Designing a minibinder against a diatom alcohol dehydrogenase-like protein

The surface covered by the binder took in two strands, one near each end of the target chain, and the helices beside them. The target was an alcohol dehydrogenase-like C-terminal domain-containing protein from Bacillariophyta, possibly a single domain of it.

Target sequence: MRVDERFVALVPEEIPSEVVAPLMCGGGTVYEPICNYVKPAMKVAVASIGGLGTSAIKLAKAQGAHVVALSRGEAKREKCLKIGAKEFHACLGDAEKMKGLAGQFDVIIDTCPYNADIGSYLNMLKLGGTYCRVGIPSNENQSFRYDYIPLIFSQKAIAGSVVTGMWRMNQMLRIAAHDPDTFLKDPKEWNVKVAPFAQVNQVMDDLLRGKNTSNYRYVLKW

Starting minibinder, 65 residues: GRVFIRLYLLFRFKGKRYALPFEVEKKDFSETIKEIDELAKKFNKNDDDDQVFKLFIDHITIIKV

A model of the two together, with the target as the first chain:
Amino acid sequence: MRVDERFVALVPEEIPSEVVAPLMCGGGTVYEPICNYVKPAMKVAVASIGGLGTSAIKLAKAQGAHVVALSRGEAKREKCLKIGAKEFHACLGDAEKMKGLAGQFDVIIDTCPYNADIGSYLNMLKLGGTYCRVGIPSNENQSFRYDYIPLIFSQKAIAGSVVTGMWRMNQMLRIAAHDPDTFLKDPKEWNVKVAPFAQVNQVMDDLLRGKNTSNYRYVLKW
Amino acid sequence: GRVFIRLYLLFRFKGKRYALPFEVEKKDFSETIKEIDELAKKFNKNDDDDQVFKLFIDHITIIKV
């Protein structure tokens, strides 16, 4: 068998097989903008704390950032601080609380799965800061409006990101392997159901009919 | 719209573990799975260090274009 190394990730021995793909999926998505925009000592906000947001906190901390977690409620405060956030604010959806964070961040990594008022996020950036969206809204309205004059005078950037290449993917996996307590020891993040390969057609039927309401990822083994 | 499935094939080759991400359109899924199964069965019989041992199925991706 011949496989071009540009198309595979080398899996460090520290990483259990069942978590490799979840780690590549979530971590790879957020690692790209972190590499592009985050430098050591920057103050970096991560908006929305799901699988992508959790990975973003861990990877931005590994990049040397002062990480600030932004959430709708208080439930995830202790988790966010444990995995590397220096601050936590239950501010999303609250215009006055978000206004209180004006001008604070060098970078905002937005993983929210819904449309948000882009102006509220941009107001939280320092002059010259970057807002990067990686979250795809679940609704049909996937656009925003913003006046370009304020954008020009603040020299802020609006960016999107969705994937990373295999070189960066390999780097991300090694970061996780070097800090397994941070990246590999929370079984709730994996939400993986293991099944025999012989069941592959049943698994696909379940996924296509939407019966997997607990957001499972499936691993089929031989 | 066209439906794509993201897959990760985990295998061992010359003592090292690898993950190959790829996408398959739904219409081609059954044929692709059969080919992977045949490859895995041949690989797993012939070499202790070379194994195809897991297929990970990620979220179904629907492309509306």

All structures and effects on binding were computed, and none was tested by experiment. Each mutant was compared with its parent, the best design up to that point. Residues below belong to the binder unless marked as the target's.

The binder bearing p.Phe29Leu + p.Lys54Asp was predicted to bind about as well as the parent, which was retained. In the helix, Leu29 still met target Met204 but no longer reached target Val200. On the third strand, the charge reversal at position 54 traded a salt bridge with target Glu18 for one with target Lys221, perhaps an even exchange.

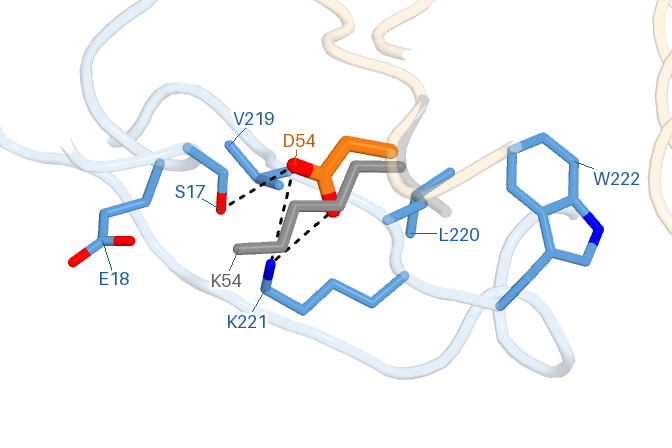
The p.Lys54Asp site, with the old side chain gray, the new one orange, and target residues including Ser17, Glu18 and Lys221 blue. These views use one predicted model apiece and draw its polar contacts as dashes; the discussion ignores those that don't recur across predictions.

Engineered into the parent, p.Ile36Lys + p.Asp58Asn greatly loosened predicted binding. Helical Ile36 had rested against target Trp222, and third-strand Asp58 had paired with target Arg217. The mutant could not be placed reliably, so any harm from adding charge beside the ring or removing the salt bridge remained an inference.

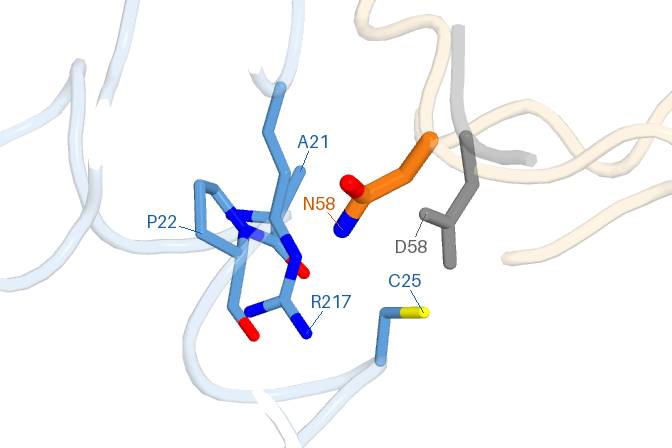
The p.Asp58Asn site with target Ala21, Pro22, Cys25 and Arg217.

Benchmarked against the parent, p.Lys54Tyr + p.His59Ile ranked higher for predicted binding and became the new parent. Tyr54 gave up the salt bridge but lay against target Ser17, Glu18, Val219 and Lys221. Farther along the third strand, where histidine had lacked a steady partner, Ile59 reached target Leu207 and Leu208. Added nonpolar packing at either site could have explained the gain.

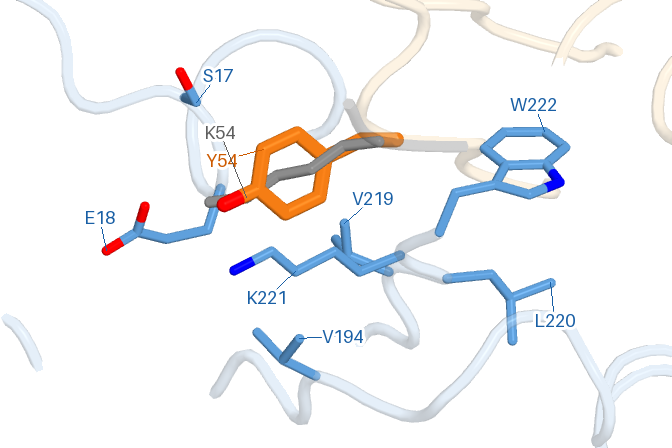
The p.Lys54Tyr site with target Ser17, Glu18, Val219 and Lys221.

The modeled complex suggested that p.Phe53Leu + p.Leu55Gln loosened binding relative to the parent. Position 53 lost its backbone hydrogen bond to target Trp222. Gln55 kept its backbone bond to target Leu220 but packed against target Phe197 instead of target Leu220 and Trp222. A polar amide probably suited this hydrophobic patch poorly.

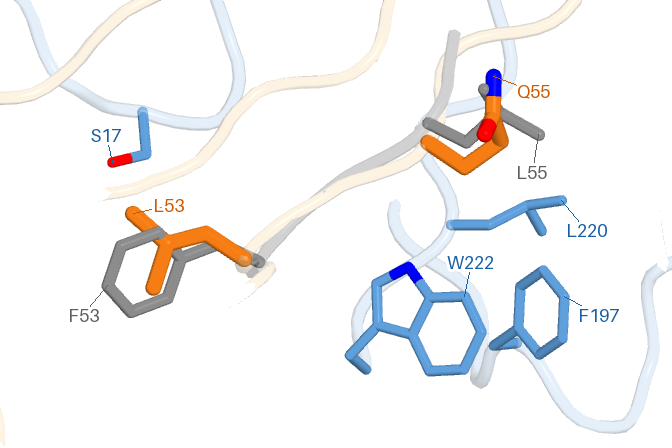
The p.Phe53Leu + p.Leu55Gln sites with target Ser17, Phe197, Leu220 and Trp222.

The binder bearing p.Arg17Lys + p.Phe29Asn was predicted to hold the target less well than the parent. On the second strand, Lys17 preserved most of arginine's contacts but lost the hydrogen bond to the backbone of target Pro12. Asn29 only grazed target Met204, where phenylalanine had packed. Either loss might have mattered.

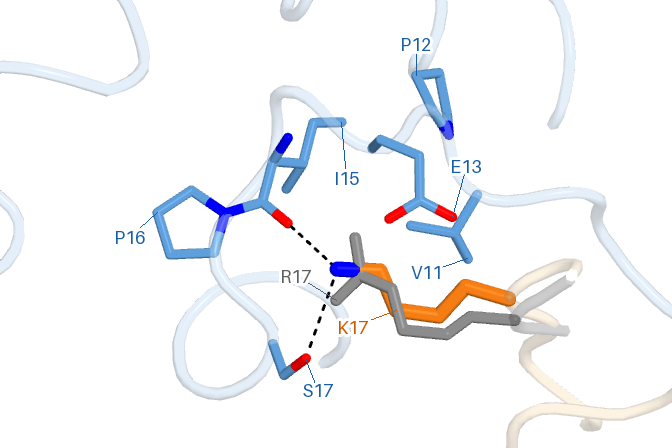
The p.Arg17Lys site with target Val11, Pro12, Ile15 and Ser17.

Introduced into the parent, p.Val52Lys + p.Ile62Leu sharply weakened computed binding. Val52 had leaned on target Trp222, whereas lysine found no lasting contact, and neighboring Phe53 lost its backbone bond to that tryptophan. Neither residue at position 62 engaged the target steadily, making position 52 the likelier cause.

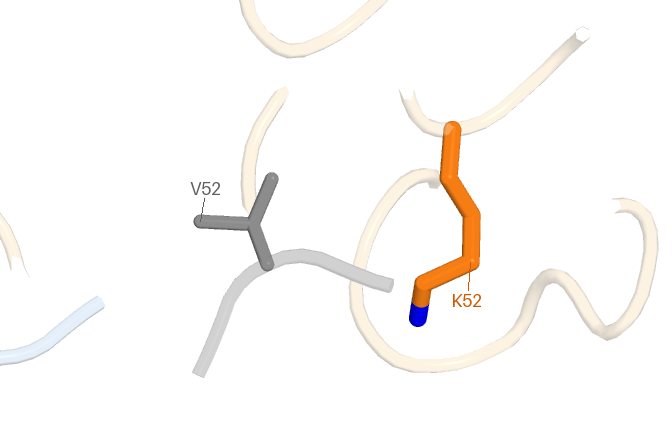
The p.Val52Lys site, with the old binder laid onto the new pose and no target residue near enough to draw.

Compared with the parent, p.Leu10Pro + p.Phe13Leu + p.Asp48Asn ranked far lower for predicted binding. On the first strand, position 10 lost target Ser17 and position 13 lost target Val3, while loop residue 48 had no steady contact in either form. Proline lacks a backbone amide hydrogen and may have disturbed the strand.

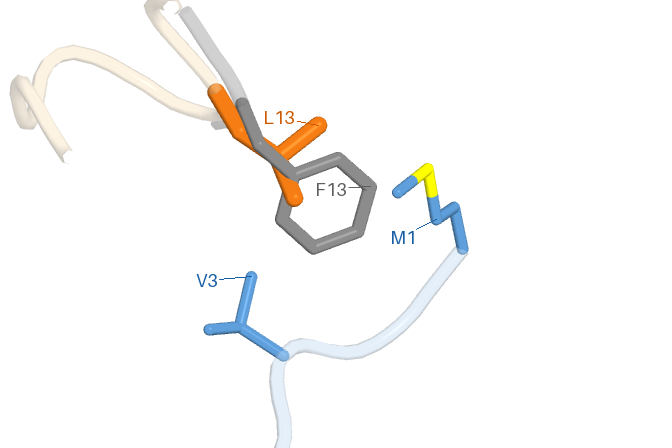
The p.Phe13Leu site with target Met1 and Val3.

Modeling suggested that p.Phe43Val + p.Phe53Glu tightened binding, and this mutant became the parent. Glu53 kept the backbone bond to target Trp222 and added a hydrogen bond to target Ser17, while Tyr54 gained bonds to the backbone of target Ser17 and Ala21. These polar links may have helped, though helical position 43, without steady contacts before or after, could have acted indirectly.

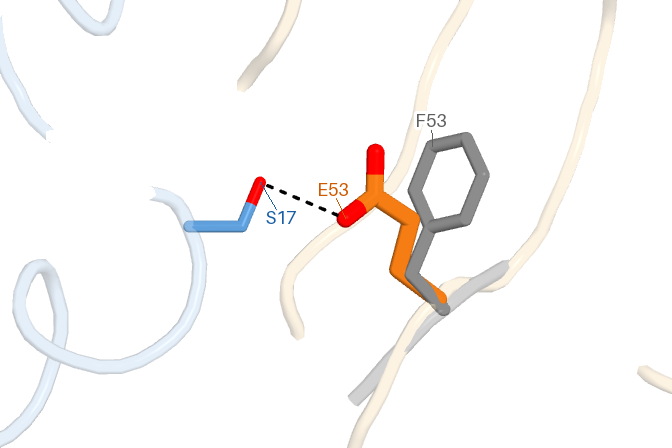
The p.Phe53Glu site with target Ser17.

The binder bearing p.Lys14Gly + p.Leu20Lys + p.Pro21Ile was predicted to bind better than the parent and replaced it. Pro21 had touched target Met24 and Met166. Ile21 kept the former contact, packed against target Phe7 and formed a backbone hydrogen bond with it, plausibly because removing proline freed the backbone to extend the strand pairing. Lys20 held target Val8 but released target Phe7, and loop position 14 remained without a steady partner. The recently gained hydrogen bonds of Glu53 and Tyr54 disappeared.

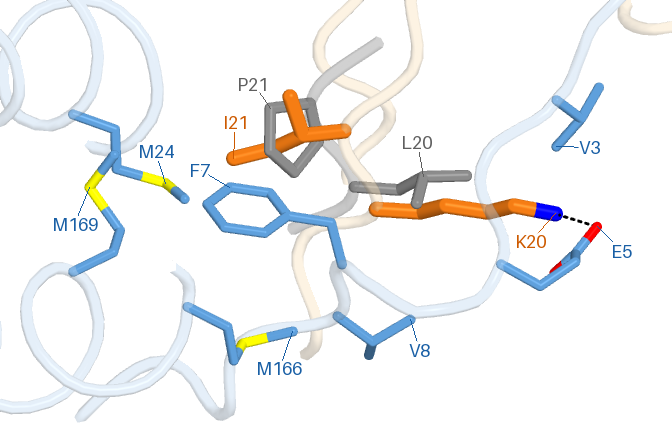
The p.Leu20Lys + p.Pro21Ile sites with target Phe7, Val8, Met24 and Met166.

Built into the parent, p.Ile21Phe + p.Asp37Trp greatly loosened modeled binding. Phe21 left target Phe7, backbone bond included, for target Val163, Met166 and Met169. Helical Trp37 packed against target Trp222 without aspartate's hydrogen bond, and Glu53 also lost its backbone bond there. The bulkier rings apparently gained packing at the expense of strand pairing.

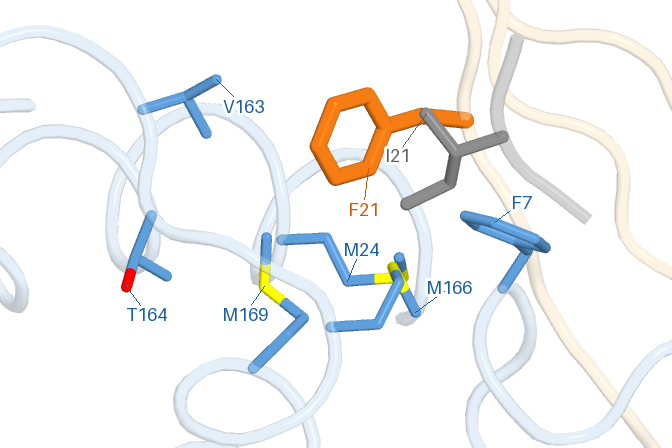
The p.Ile21Phe site with target Phe7, Val163, Met166 and Met169.

Set against the parent, p.Phe29Glu + p.Asp58Met ranked far lower for computed binding. Glu29 scarcely reached target Met204, and Met58 kept contact with target Cys25 but could not form the salt bridge to target Arg217. Charge had been added at a nonpolar site and removed from a charged one, and both changes were plausibly costly.

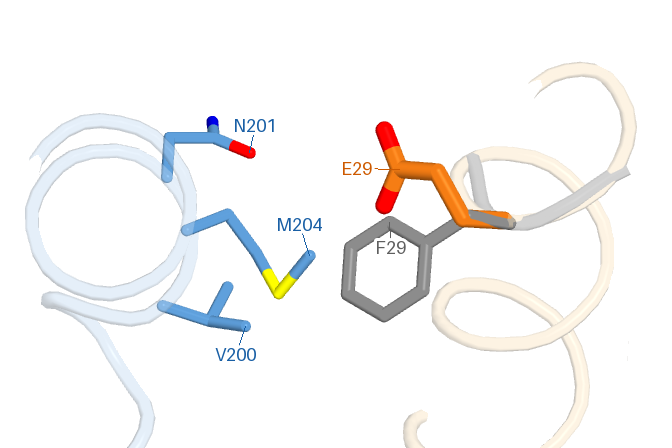
The p.Phe29Glu site with target Val200, Asn201 and Met204.

The modeled complex indicated that p.Arg17Val + p.Ile21Gln bound far more weakly than the parent. Val17 kept the backbone pairing with target Val11 but could not reproduce arginine's hydrogen bonds to target Pro12, Glu13, Ile15 and Ser17. Gln21 likewise kept its backbone bond while losing its packing against target Phe7 and Met24. The binder shifted, suggesting that backbone pairing alone did not fix its position.

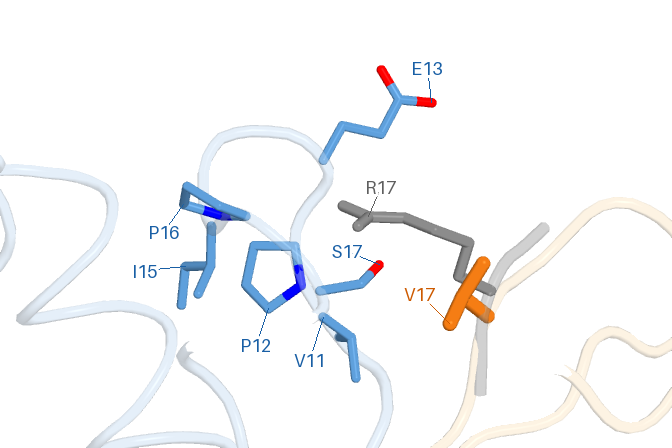
The p.Arg17Val site with target Val11, Pro12, Glu13, Ile15 and Ser17.

The binder carrying p.Ile5Ala + p.Leu10Ala was expected to bind about as well as the parent, which stayed. Ala5 lost target Met204, and Ala10 merely brushed target Ser17 and Val20, where leucine had packed. These first-strand side chains seemed dispensable, although new contacts, such as Ile57 with target Met204, may have compensated.

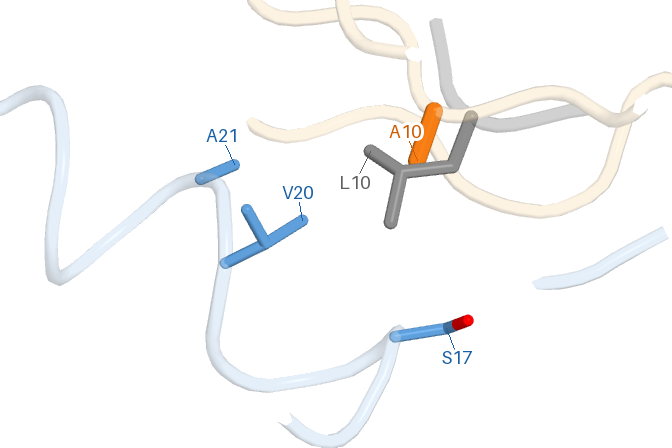
The p.Leu10Ala site with target Ser17, Val20 and Ala21.

Placed in the parent, p.Leu10Met + p.Glu35Trp roughly preserved predicted binding and was not carried forward. Met10 touched target Ala21 instead of target Ser17 and Val20, again suggesting a tolerant position. In the helix, Glu35 had only skimmed target Met1, and tryptophan found no steady partner.

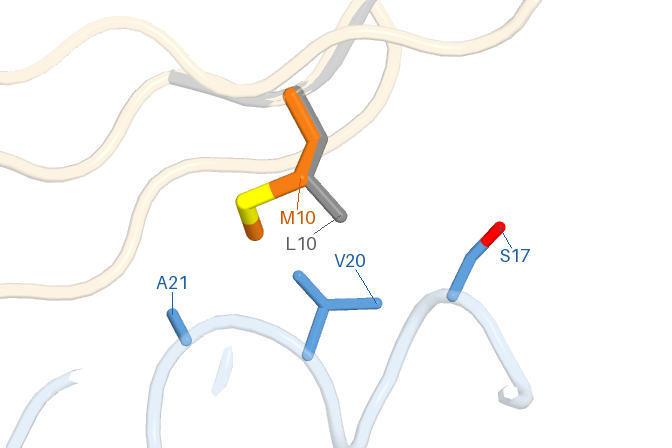
The p.Leu10Met site with target Ser17, Val20 and Ala21.

Benchmarked against the parent, p.Lys20Arg + p.Glu23Phe ranked lower for predicted binding. On the second strand, Arg20 still met target Val8, and position 23 exchanged a faint contact with target Arg2 for packing against target Val3 and Glu5. These local contacts did not explain the decline, though Glu53 lost its backbone bond to target Trp222.

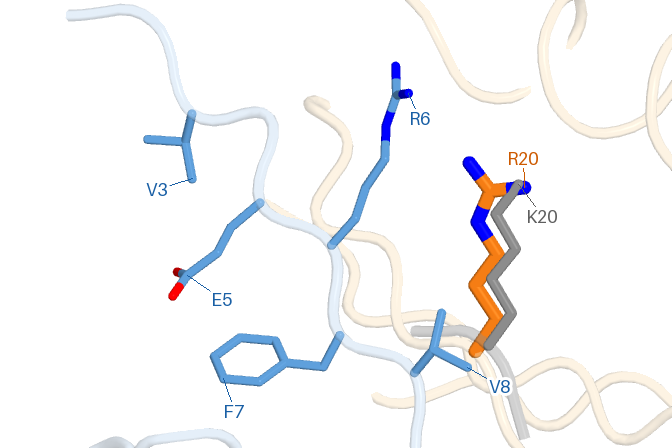
The p.Lys20Arg site with target Val3, Glu5, Phe7 and Val8.

The model suggested that p.Arg17Gln + p.Ile36Met greatly loosened binding relative to the parent. Gln17 still bonded to target Val11, Ile15 and Ser17, but no longer to target Pro12 and Glu13. Met36 stayed against target Trp222, yet the binder moved and several helix contacts were lost. The shorter, neutral glutamine probably held the target loop less well than arginine had.

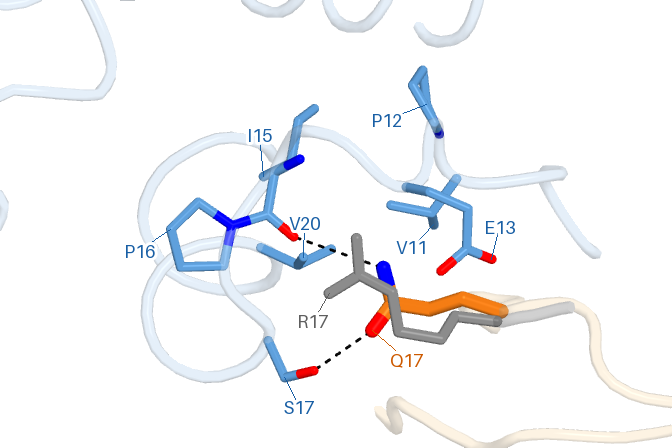
The p.Arg17Gln site with target Pro12, Glu13, Ile15 and Ser17.

The binder bearing p.Thr32Phe + p.Val52Ile was predicted to bind about as well as the parent, which was kept. Ile52, branched and nonpolar like valine, maintained the contact with target Trp222. Helical Thr32 had hardly touched target Met1, and phenylalanine made no lasting contact.

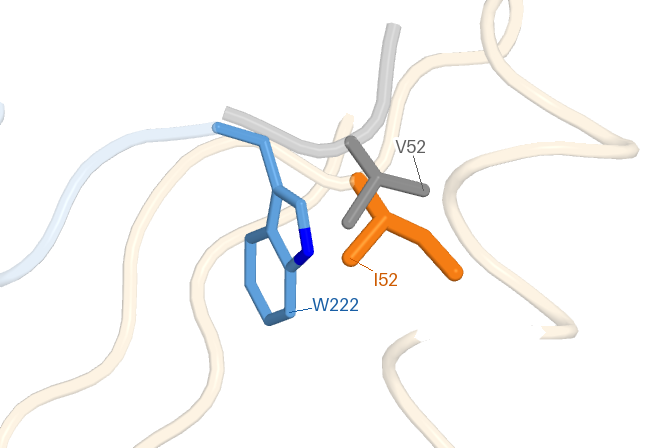
The p.Val52Ile site with target Trp222.

The best design overall carried p.Lys14Gly + p.Leu20Lys + p.Pro21Ile + p.Phe43Val + p.Phe53Glu + p.Lys54Tyr + p.His59Ile. It ranked far above the start for predicted binding, and its interface was modeled with confidence.

Final sequence: GRVFIRLYLLFRFGGKRYAKIFEVEKKDFSETIKEIDELAKKVNKNDDDDQVEYLFIDIITIIKV

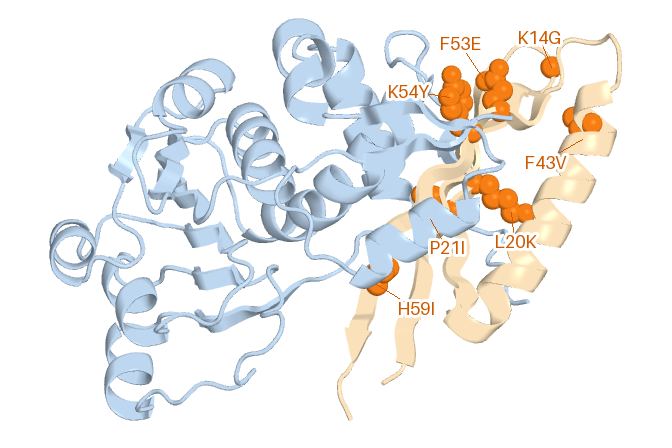
The whole final complex, with the target pale blue, the binder pale orange, and side chains that differ from the start as orange spheres.

Because substitutions always came in groups, the preferences of single positions were inferred. The predictions favored a binder that paired its backbone with both ends of the target: positions 17, 19 and 21 with target Val11, Ala9 and Phe7, and positions 53 and 55 with target Trp222 and Leu220. They favored arginine at 17 for the target loop, isoleucine at 21, tyrosine at 54, and aspartate at 58 opposite target Arg217. Around target Trp222 they favored aliphatic side chains at 36, 52 and 55 with a hydrogen-bonding aspartate at 37, and along the helix bearing target Met204, Leu207 and Leu208 they favored nonpolar residues at 29 and 59. Positions 5, 10, 32 and 35 allowed some latitude. The changes to avoid, on these predictions, were proline at strand positions 10 and 21, large rings at 21 and 37, polar or charged groups at 21, 29, 36, 52 and 55, and the loss of Arg17 or Asp58.